Nanobody replacements at a helix and loop site on a GGDEF domain protein

A phenylalanine in a loop, just past the end of a helix, was the landmark of this site on a GGDEF domain-containing protein from Caldifermentibacillus hisashii. Near it lay a pair of helices bearing acidic, polar and hydrophobic side chains, and an arginine in another loop. All the structures and outcomes here are model predictions, and none was checked at the bench.

Target sequence: MMLDIDYFKSINDQYGHQSGNEILIQMSDLLREIVGNRGTLTRYGGEEFIIILPDVKKEEAIQMGESIRQTIENFSFYMHDNLADERKTISTKITVSIGVASAPADTDNAISLIRYADRALYLGAKRVGRNKVAEKSFLAI

Starting nanobody (VHH) sequence: QVQLVESGGALVQPGGSLRLSCAASGFTLSGHLMRWYRQAPGKEREWVAGMTPSGRLKSYEDSVKGRFTISRDDARNTVYLQMNSLKPEDTAVYYCNVFYNRDYWGQGTQVTVSS

The two are predicted to dock like this:
């Protein structure tokens, strides 16, 4: 699975990069807690994460992705307003978009697996409203 | 095989308290995401509370935050929902849920808040 935090730039722009880092720390902690021993969590970029689930069929991975998405949507994230004069804690809601690819269903190549998940994320979730789990991209539609 | 059995639902007056229990068998709670949902008559099932596999992180729907508490007893393999300051709008069938290899649901327990 490839996971990206929805509208993360807006958090940085509104509250500063320190507040964005507070969200990334909490997201990493939450994702590590959810995934546990079922798989591997790796940060892929500034606001992107990779979750590898060994010996999991595509259908189960999609259901796991939906479970993750719902858990994050309902979690309260906390940050400080680092652009204000007084330090106060702000509670906020965060959503994520998730792209799922599976071997052998989508590809038998590990490098291509990441690319398929990233395309599913971008075309199937981020471009069509975010806060979704996507397994395919429709390039010609 | 995975099984969830809920109990503790009752009729209570507004402002009252209840503790719901969900006894799990066929798996160990500490390895899995546990959640509570509720469904009022004529409404969609809605998420109420969740707890991470370790029990360290918890989250709540906004209307129950500060009134409801999710907890776990690993020795009894049971998850709880402590409901305080109950309101008529909390009236629903309450379900516990676990994702093991798919979603498993209990049978539900009825909570009614009425004078």
């Amino acid at each position: 699975m490839m996971l990206d935090i929805d509208y993360f730039k807006s958090i940085n722009d509104q509250y500063g990069h320190q507040s964005g880092n507070e969200i990334l720390i909490q997201m990493s902690d939450l994702l590590r807690e959810i995934v546990g021993n079922r798989g591997t969590l790796t940060r892929y970029g500034g606001e992107e994460f990779i979750i590898i689930l060994p010996d999991v069929k595509k259908e189960e991975a999609i259901q796991m992705g939906e479970s993750i998405r719902q858990t994050i949507e309902n979690f309260s994230f906390y940050m400080h307003d680092n652009l204000a004069d007084e330090r106060k804690t702000i509670s906020t809601k965060i959503t994520v978009s998730i792209g799922v690819a599976s071997a052998p269903a989508d590809t038998d190549n590990a490098i291509s697996l990441i690319r398929y998940a990233d395309r599913a994320l971008y075309l199937g979730a981020k471009r069509v409203g975010r806060n979704k789990v996507a397994e395919k991209s429709f390039l010609a539609i | 095989q995975v099984q969830l059995v809920e109990s503790g639902g009752a009729l209570v007056q507004p402002g009252g308290s209840l503790r719901l229990s969900c006894a799990a068998s066929g798996f160990t709670l500490s390895g899995h995401l546990m959640r509570w949902y509720r469904q009022a008559p004529g409404k969609e099932r809605e998420w109420v509370a969740g707890m991470t596999p370790s029990g360290r992180l918890k989250s709540y729907e906004d209307s129950v935050k500060g009134r409801f508490t999710i907890s776990r007893d690993d020795a009894r393999n049971t998850v709880y929902l402590q409901m305080n300051s109950l309101k008529p709008e909390d009236t629903a069938v309450y379900y516990c849920n676990v994702f093991y290899n798919r979603d498993y649901w209990g049978q539900g327990t009825q909570v009614t808040v009425s004078s």

Numbering runs sequentially along each chain, without an antibody scheme. At the start, the binder's Leu57 and Ser59 in CDR2 rested against that phenylalanine, target Phe75, while Thr52, Pro53, Ser54 and Arg56 gathered around target Glu33. Binder His32 in CDR1 and the backbone of Tyr100 in CDR3 hydrogen-bonded to target Arg38, and binder Phe99 lay against target Gln63 and Met64. Every replacement below was in the binder.

1. The His32Tyr variant was set against the starting design, and its predicted binding was superior. In CDR1, the histidine's hydrogen bond to target Arg38 gave way to tyrosine packing against the same residue. An aromatic face is a good partner for arginine's flat, charged tip, which may explain the gain. Elsewhere, binder Trp47 reached target Phe75 and the backbone of binder Ser54 bonded to target Glu33, while binder Leu57 slipped off Phe75. This variant became the current lead.

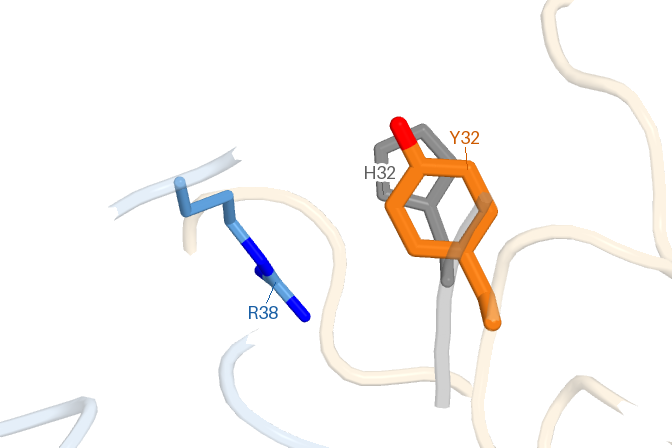
His32Tyr beside target Arg38, with the old side chain in gray, the new one in orange and the target in blue. These views use one predicted model apiece and draw its polar contacts as dashes; some don't hold up in repeat predictions, and the text doesn't count them.

2. Thr52Asn + Leu57Phe was predicted to be very harmful to binding. The model could not place this variant reliably, so there were no new contacts to read. In the lead's CDR2, Thr52 had hydrogen-bonded to target Glu33 and packed against it and Phe75, while Leu57 lay on target Leu30. Asparagine has a different reach from threonine and lacks its methyl group, and phenylalanine is bulkier than leucine. Either could have upset the fit.

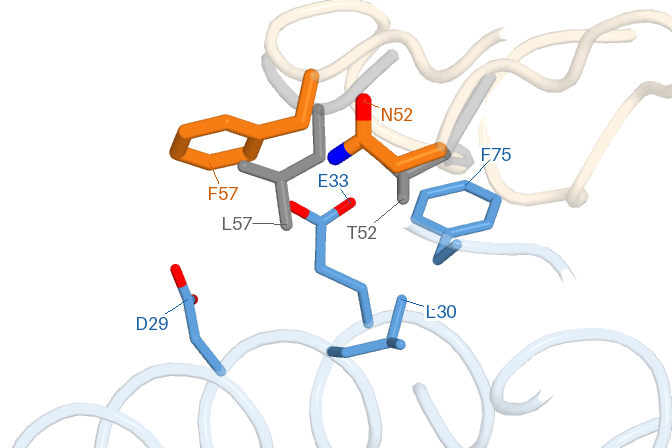
Thr52Asn + Leu57Phe laid onto the lead's pose, with target Asp29, Leu30, Glu33 and Phe75.

3. Modelled binding under Arg35His + Phe99Ala was severely impaired, and no dependable complex emerged. Binder Arg35 in CDR1 had hydrogen-bonded to target Thr71, and Phe99 in CDR3 had covered target Gln63, Met64 and Ser67. Both replacements shortened side chains that reached the same helix, so the binder plausibly lost its hold there, though the blame could not be divided between them.

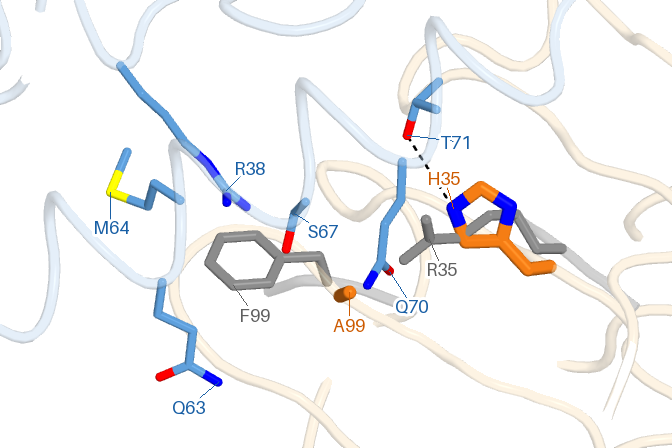
Arg35His + Phe99Ala near target Gln63, Met64, Ser67 and Thr71.

4. After Arg56Leu + Tyr100Asp, the binder showed a large loss in predicted affinity relative to the current lead. Its position on the target became uncertain. Arg56 in CDR2 had formed salt bridges with target Asp29 and Glu33, which leucine cannot make. Tyr100 in CDR3 had bonded to target Arg38 through its backbone, something aspartate could in principle still do. The lost charge pairing was an obvious suspect, but it was not tested separately.

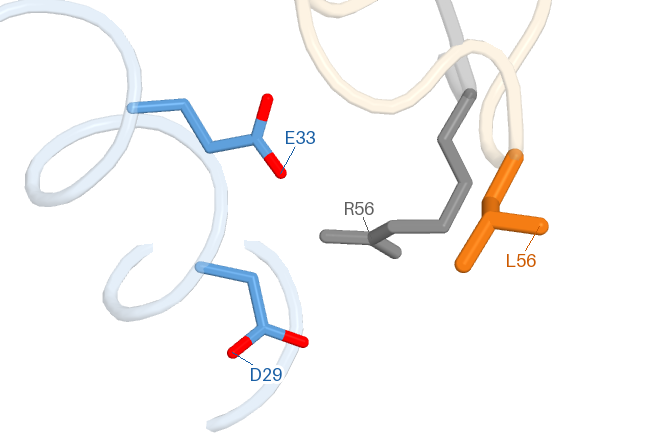
The Arg56Leu replacement with target Asp29 and Glu33.

5. Honestly, the Asn101Leu mutant looked like a big step backward in the predictions. Binder Asn101 in CDR3 had only grazed target Glu60 and Gln63, yet leucine there left the model without a credible binding arrangement. Such light contacts did not explain the size of the effect. A hydrophobic group may sit poorly beside these polar residues, or it may have altered the loop's shape.

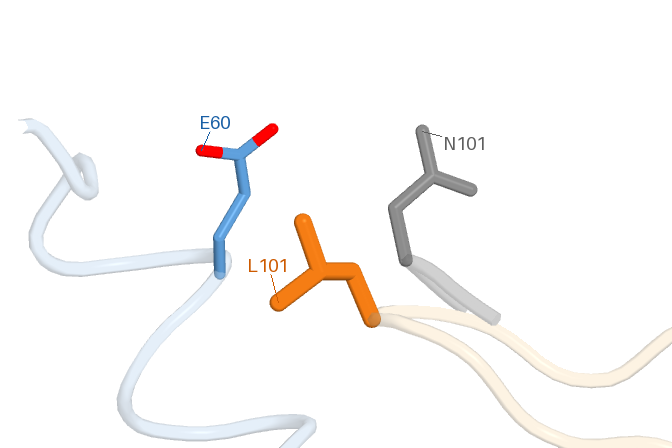
Asn101Leu next to target Glu60.

6. Compared with the current lead, the Thr52Ala variant was far inferior in computed binding and could not be positioned with any certainty. Alanine removed the hydroxyl that had bonded to target Glu33, along with some of the bulk that had met Glu33 and Phe75. This time the CDR2 position was changed alone, and the result suggested that threonine's compact mix of polar and nonpolar groups mattered.

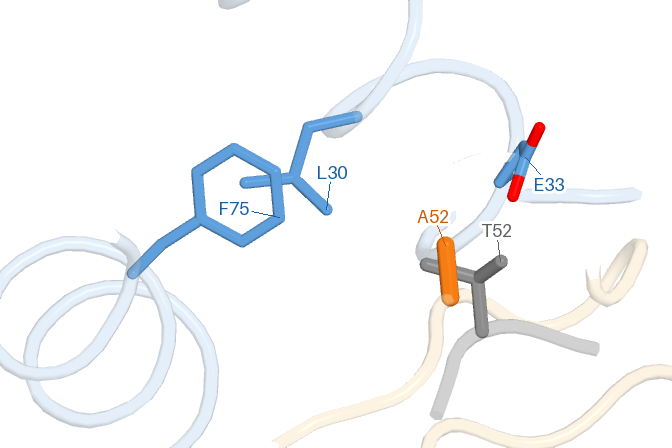
Thr52Ala with target Leu30, Glu33 and Phe75.

7. For predicted binding, Ser59Arg was strongly detrimental. Binder Ser59 in CDR2 had sat against target Phe75 and hydrogen-bonded to the backbone of target Ser76. Arginine can also donate hydrogen bonds, but it is much longer and needs somewhere to lay its chain. It may not have settled among the neighbours it had here, although no trustworthy structure was available to show this.

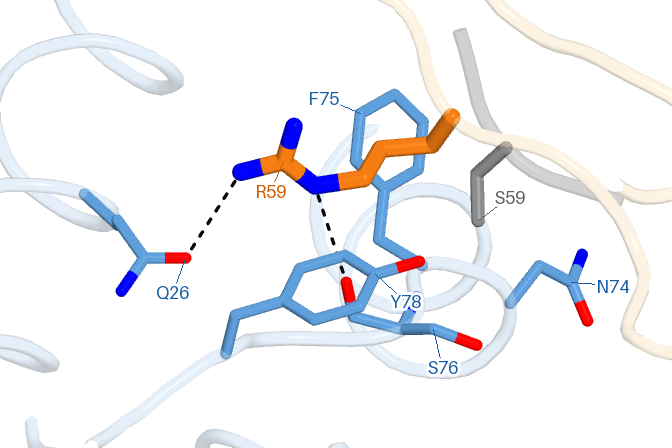
Ser59Arg beside target Asn74, Phe75, Ser76 and Tyr78.

8. Binding under Gly50Lys was predicted to be badly weakened, with no convincing placement on the target. Binder Gly50 in CDR2 had been in only faint contact with target Phe75. A glycine with few contacts can still be useful because it leaves room, and lysine probably pushed a long, charged side chain into space needed by the target's ring.

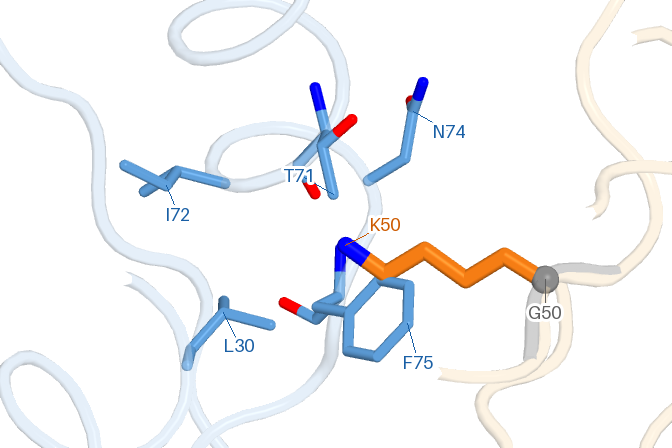
Gly50Lys laid onto the lead's pose, with target Leu30, Thr71, Asn74 and Phe75.

9. Tyr100Ile brought a gain in expected affinity over the current lead. This CDR3 position kept its backbone hydrogen bond to target Arg38, so that bond did not require the tyrosine ring. The new contact appeared elsewhere, between binder Leu33 and target Ile34. Isoleucine, which branches close to the backbone, may have steadied the loop and let the binder seat a little differently. The variant took over as lead, carrying His32Tyr + Tyr100Ile.

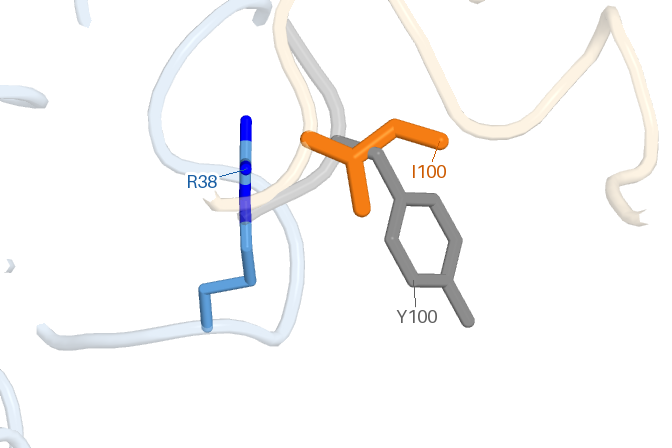
Tyr100Ile alongside target Arg38.

10. The Ser59Arg mutant, made on this new lead, looked like a major setback for modelled binding. Serine had still been resting on target Phe75 and bonding to the Ser76 backbone, and with arginine the complex was again unresolved. The change in CDR3 had apparently done nothing to help this part of CDR2 take a longer side chain.

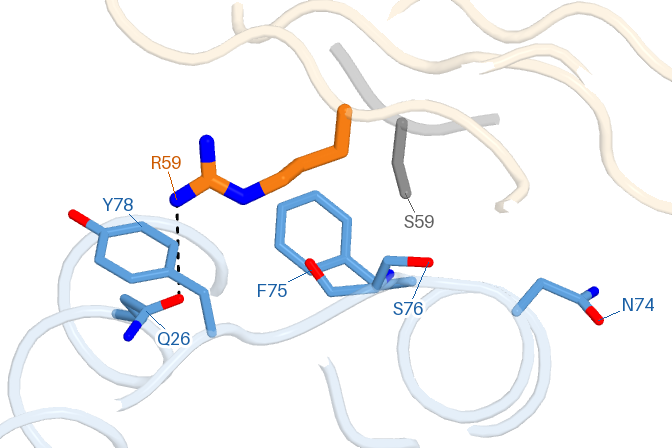
Ser59Arg near target Gln26, Phe75, Ser76 and Tyr78.

11. The Asn101Thr variant was measured against the current lead in the model, and its predicted binding was indistinguishable. Threonine packed against target Glu60, just as asparagine did in this lead. Both are small and polar, which seemed sufficient beside an acidic residue. With no advantage from the swap, the lead kept Asn101.

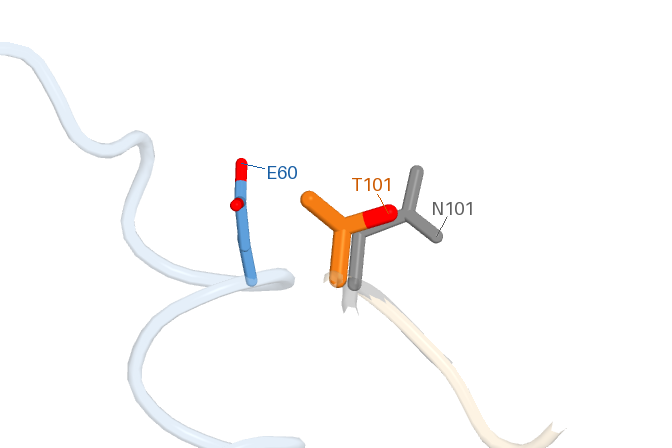
Asn101Thr against target Glu60.

12. Asn101Leu, now in the Ile100 background, did heavy damage to computed binding. The contact between binder Asn101 and target Glu60 gave way to a complex too uncertain to interpret. Leucine is close to asparagine in shape, while the tolerated threonine is not, so polarity looked like the more important property at this position.

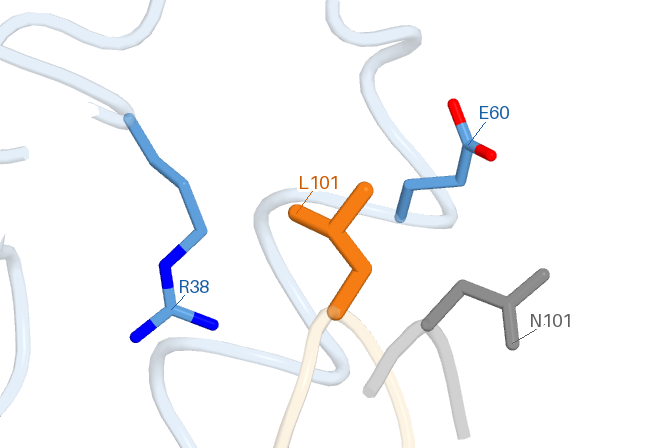
Asn101Leu with target Arg38 and Glu60.

13. Predicted binding under Ser59Arg + Phe99Leu was greatly impaired, and the model found no reliable docking. The pair changed both the CDR2 serine at target Phe75 and Ser76 and the CDR3 ring on target Gln63, Met64 and Ser67. Since Ser59Arg alone had already been so costly on this lead, the result said little about Phe99Leu.

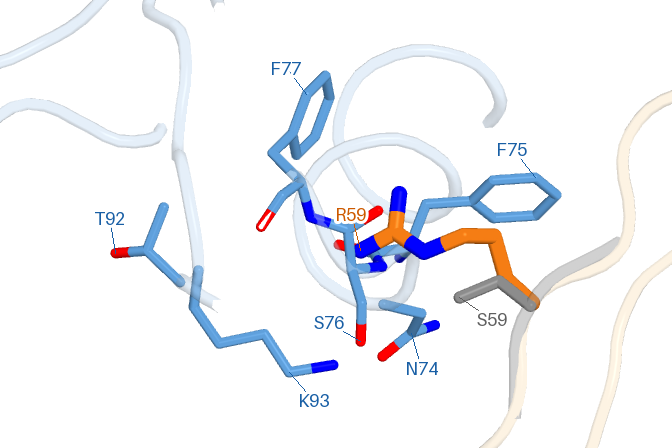
Ser59Arg, from the paired variant laid onto the lead's pose, with target Asn74, Phe75, Ser76 and Phe77.

14. With Phe99Leu alone, the binder suffered a steep drop in predicted affinity relative to the current lead. No well-defined complex remained. Leucine preserved the hydrophobic character but not the broad, flat ring that had spanned target Gln63, Met64 and Ser67. The inference was that this stretch of helix called for phenylalanine's size and shape, which also fitted the earlier variant containing alanine here.

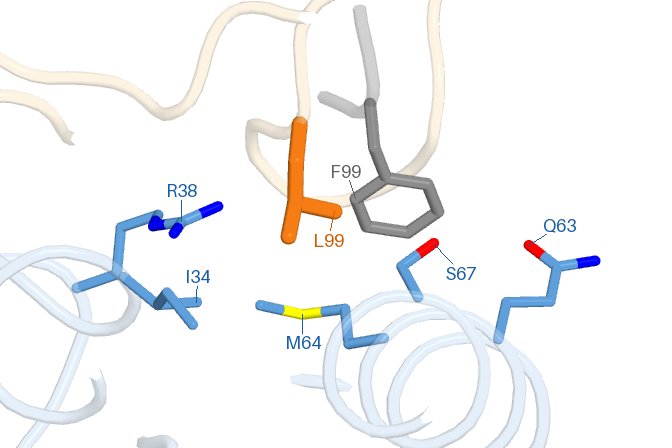
Phe99Leu facing target Gln63, Met64 and Ser67.

15. The Ser54Thr + Ser59Gly mutant looked like a step backward for predicted binding. In CDR2, Thr54 kept a side-chain hydrogen bond to target Glu33 and packed against it, but the backbone bond made by serine was gone. Gly59 only brushed target Phe75 and lost the bond to the Ser76 backbone. Binder Leu33 also came away from target Ile34 and Phe75. A new salt bridge from binder Asp62 to target Lys93 evidently did not compensate, and neither replacement could be singled out as the cause.

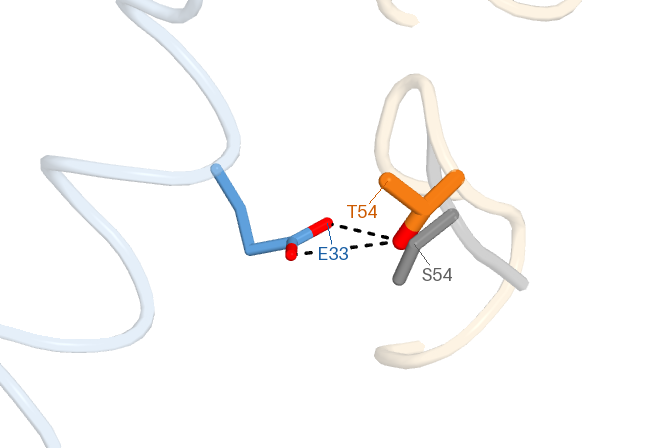
The Ser54Thr replacement at target Glu33.

16. Set against the current lead, the Ser59Arg + Asn101Leu variant was far inferior in modelled binding. Its orientation was unclear, so the serine's contacts with target Phe75 and Ser76 and the asparagine's with target Glu60 had no identifiable successors. Each replacement had been damaging alone, and acting on separate parts of the site, neither rescued the other.

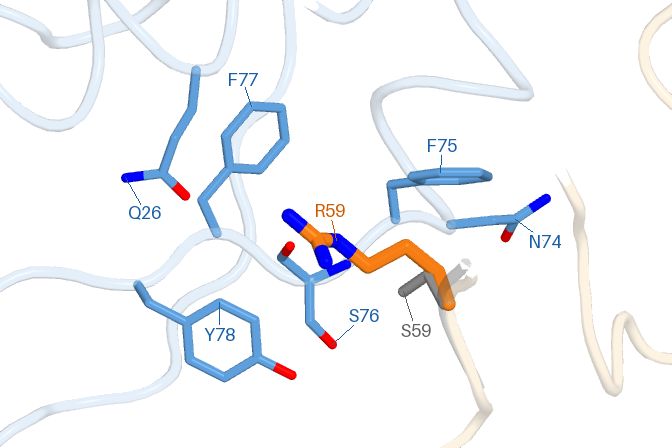
Ser59Arg, from the paired variant laid onto the lead's pose, with target Phe75, Ser76, Phe77 and Tyr78.

17. For binding to the target, Leu57Trp + Ser59Arg was predicted to be beneficial. In CDR2, Leu57 had touched target Asp29 and Leu30. Tryptophan spread across target Gln26, Leu30, Phe75 and Phe77 and hydrogen-bonded to Asp29, a good use of a large ring system with its own donor. Arg59 retained serine's contact with target Phe75 and the bond to the Ser76 backbone, and also reached target Tyr78. Elsewhere, the backbone of binder Phe99 gained a bond to target Arg38, while binder Leu33 left target Ile34 and binder Thr52 left Phe75.

The arginine had been harmful in every variant without the tryptophan, so the larger neighbour may have supported it or shifted the loop to accommodate it. Leu57Trp was never tried alone, however, and whether arginine added anything remained unknown. Both replacements went into the new lead.

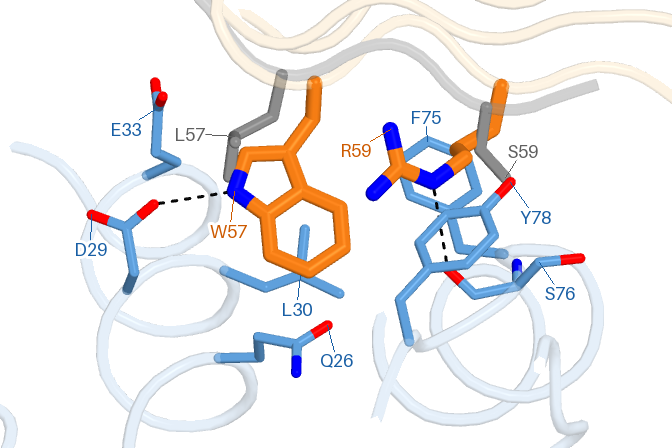
Leu57Trp + Ser59Arg with target Gln26, Asp29, Leu30, Phe75, Ser76 and Tyr78.

18. Computed binding under Ser54Leu was sharply impaired, leaving no believable bound structure. Binder Ser54 in CDR2 had held target Glu33 through both its backbone and its hydroxyl. Leucine removed the hydroxyl and put hydrophobic bulk beside a charged group. Together with the variant containing threonine, this suggested that a very small hydrogen-bond donor fitted best.

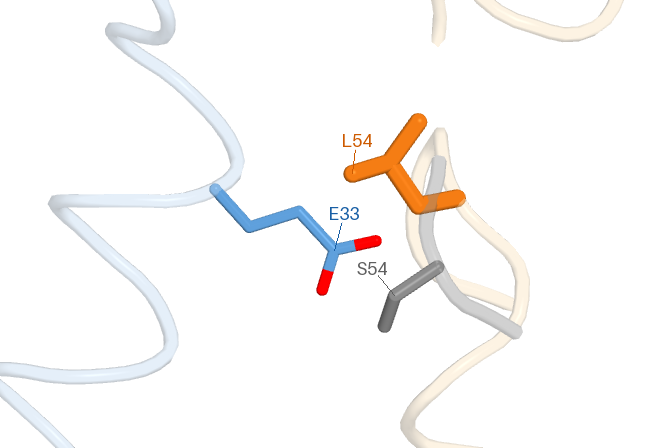
Ser54Leu beside target Glu33.

The best design overall was variant 17, carrying His32Tyr + Leu57Trp + Ser59Arg + Tyr100Ile. Its predicted binding was far better than that of the starting nanobody, and its interface was modelled with confidence.

Final sequence: QVQLVESGGALVQPGGSLRLSCAASGFTLSGYLMRWYRQAPGKEREWVAGMTPSGRWKRYEDSVKGRFTISRDDARNTVYLQMNSLKPEDTAVYYCNVFINRDYWGQGTQVTVSS

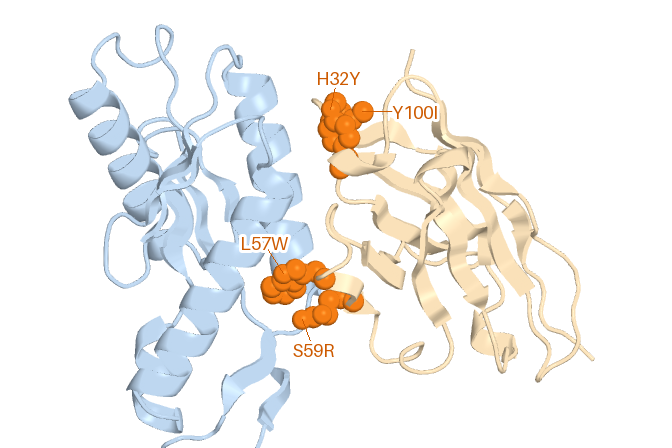
The whole final complex, with the target in pale blue, the binder in pale orange and the side chains that differ from the start as orange spheres.

For this target, the predictions favored a binder that surrounded target Phe75. Binder Leu33, Trp47, Trp57 and Arg59 all met that ring, with Gly50 apparently leaving it room. Arginine at binder position 59 was favored only alongside Trp57, and serine was the better-supported choice beside Leu57. At the target's acidic Asp29 and Glu33, the preferred arrangement was the small hydroxyl side chains of binder Thr52 and Ser54 plus the positive charge of Arg56, although that arginine was never changed alone.

Target Arg38 was best served by an aromatic side chain at binder position 32 and backbone bonds from positions 99 and 100, with isoleucine preferred at 100. Along the helix from target Glu60 to Thr71, the predictions favored a small polar residue at binder position 101 and phenylalanine at 99, while the retained Arg35 bonded to target Ser67 and Thr71. The changes to avoid in the binder were filling the space at Gly50, stripping the hydroxyl from Thr52 or Ser54, shrinking Phe99, putting leucine at 101, and introducing Arg59 without its tryptophan neighbour.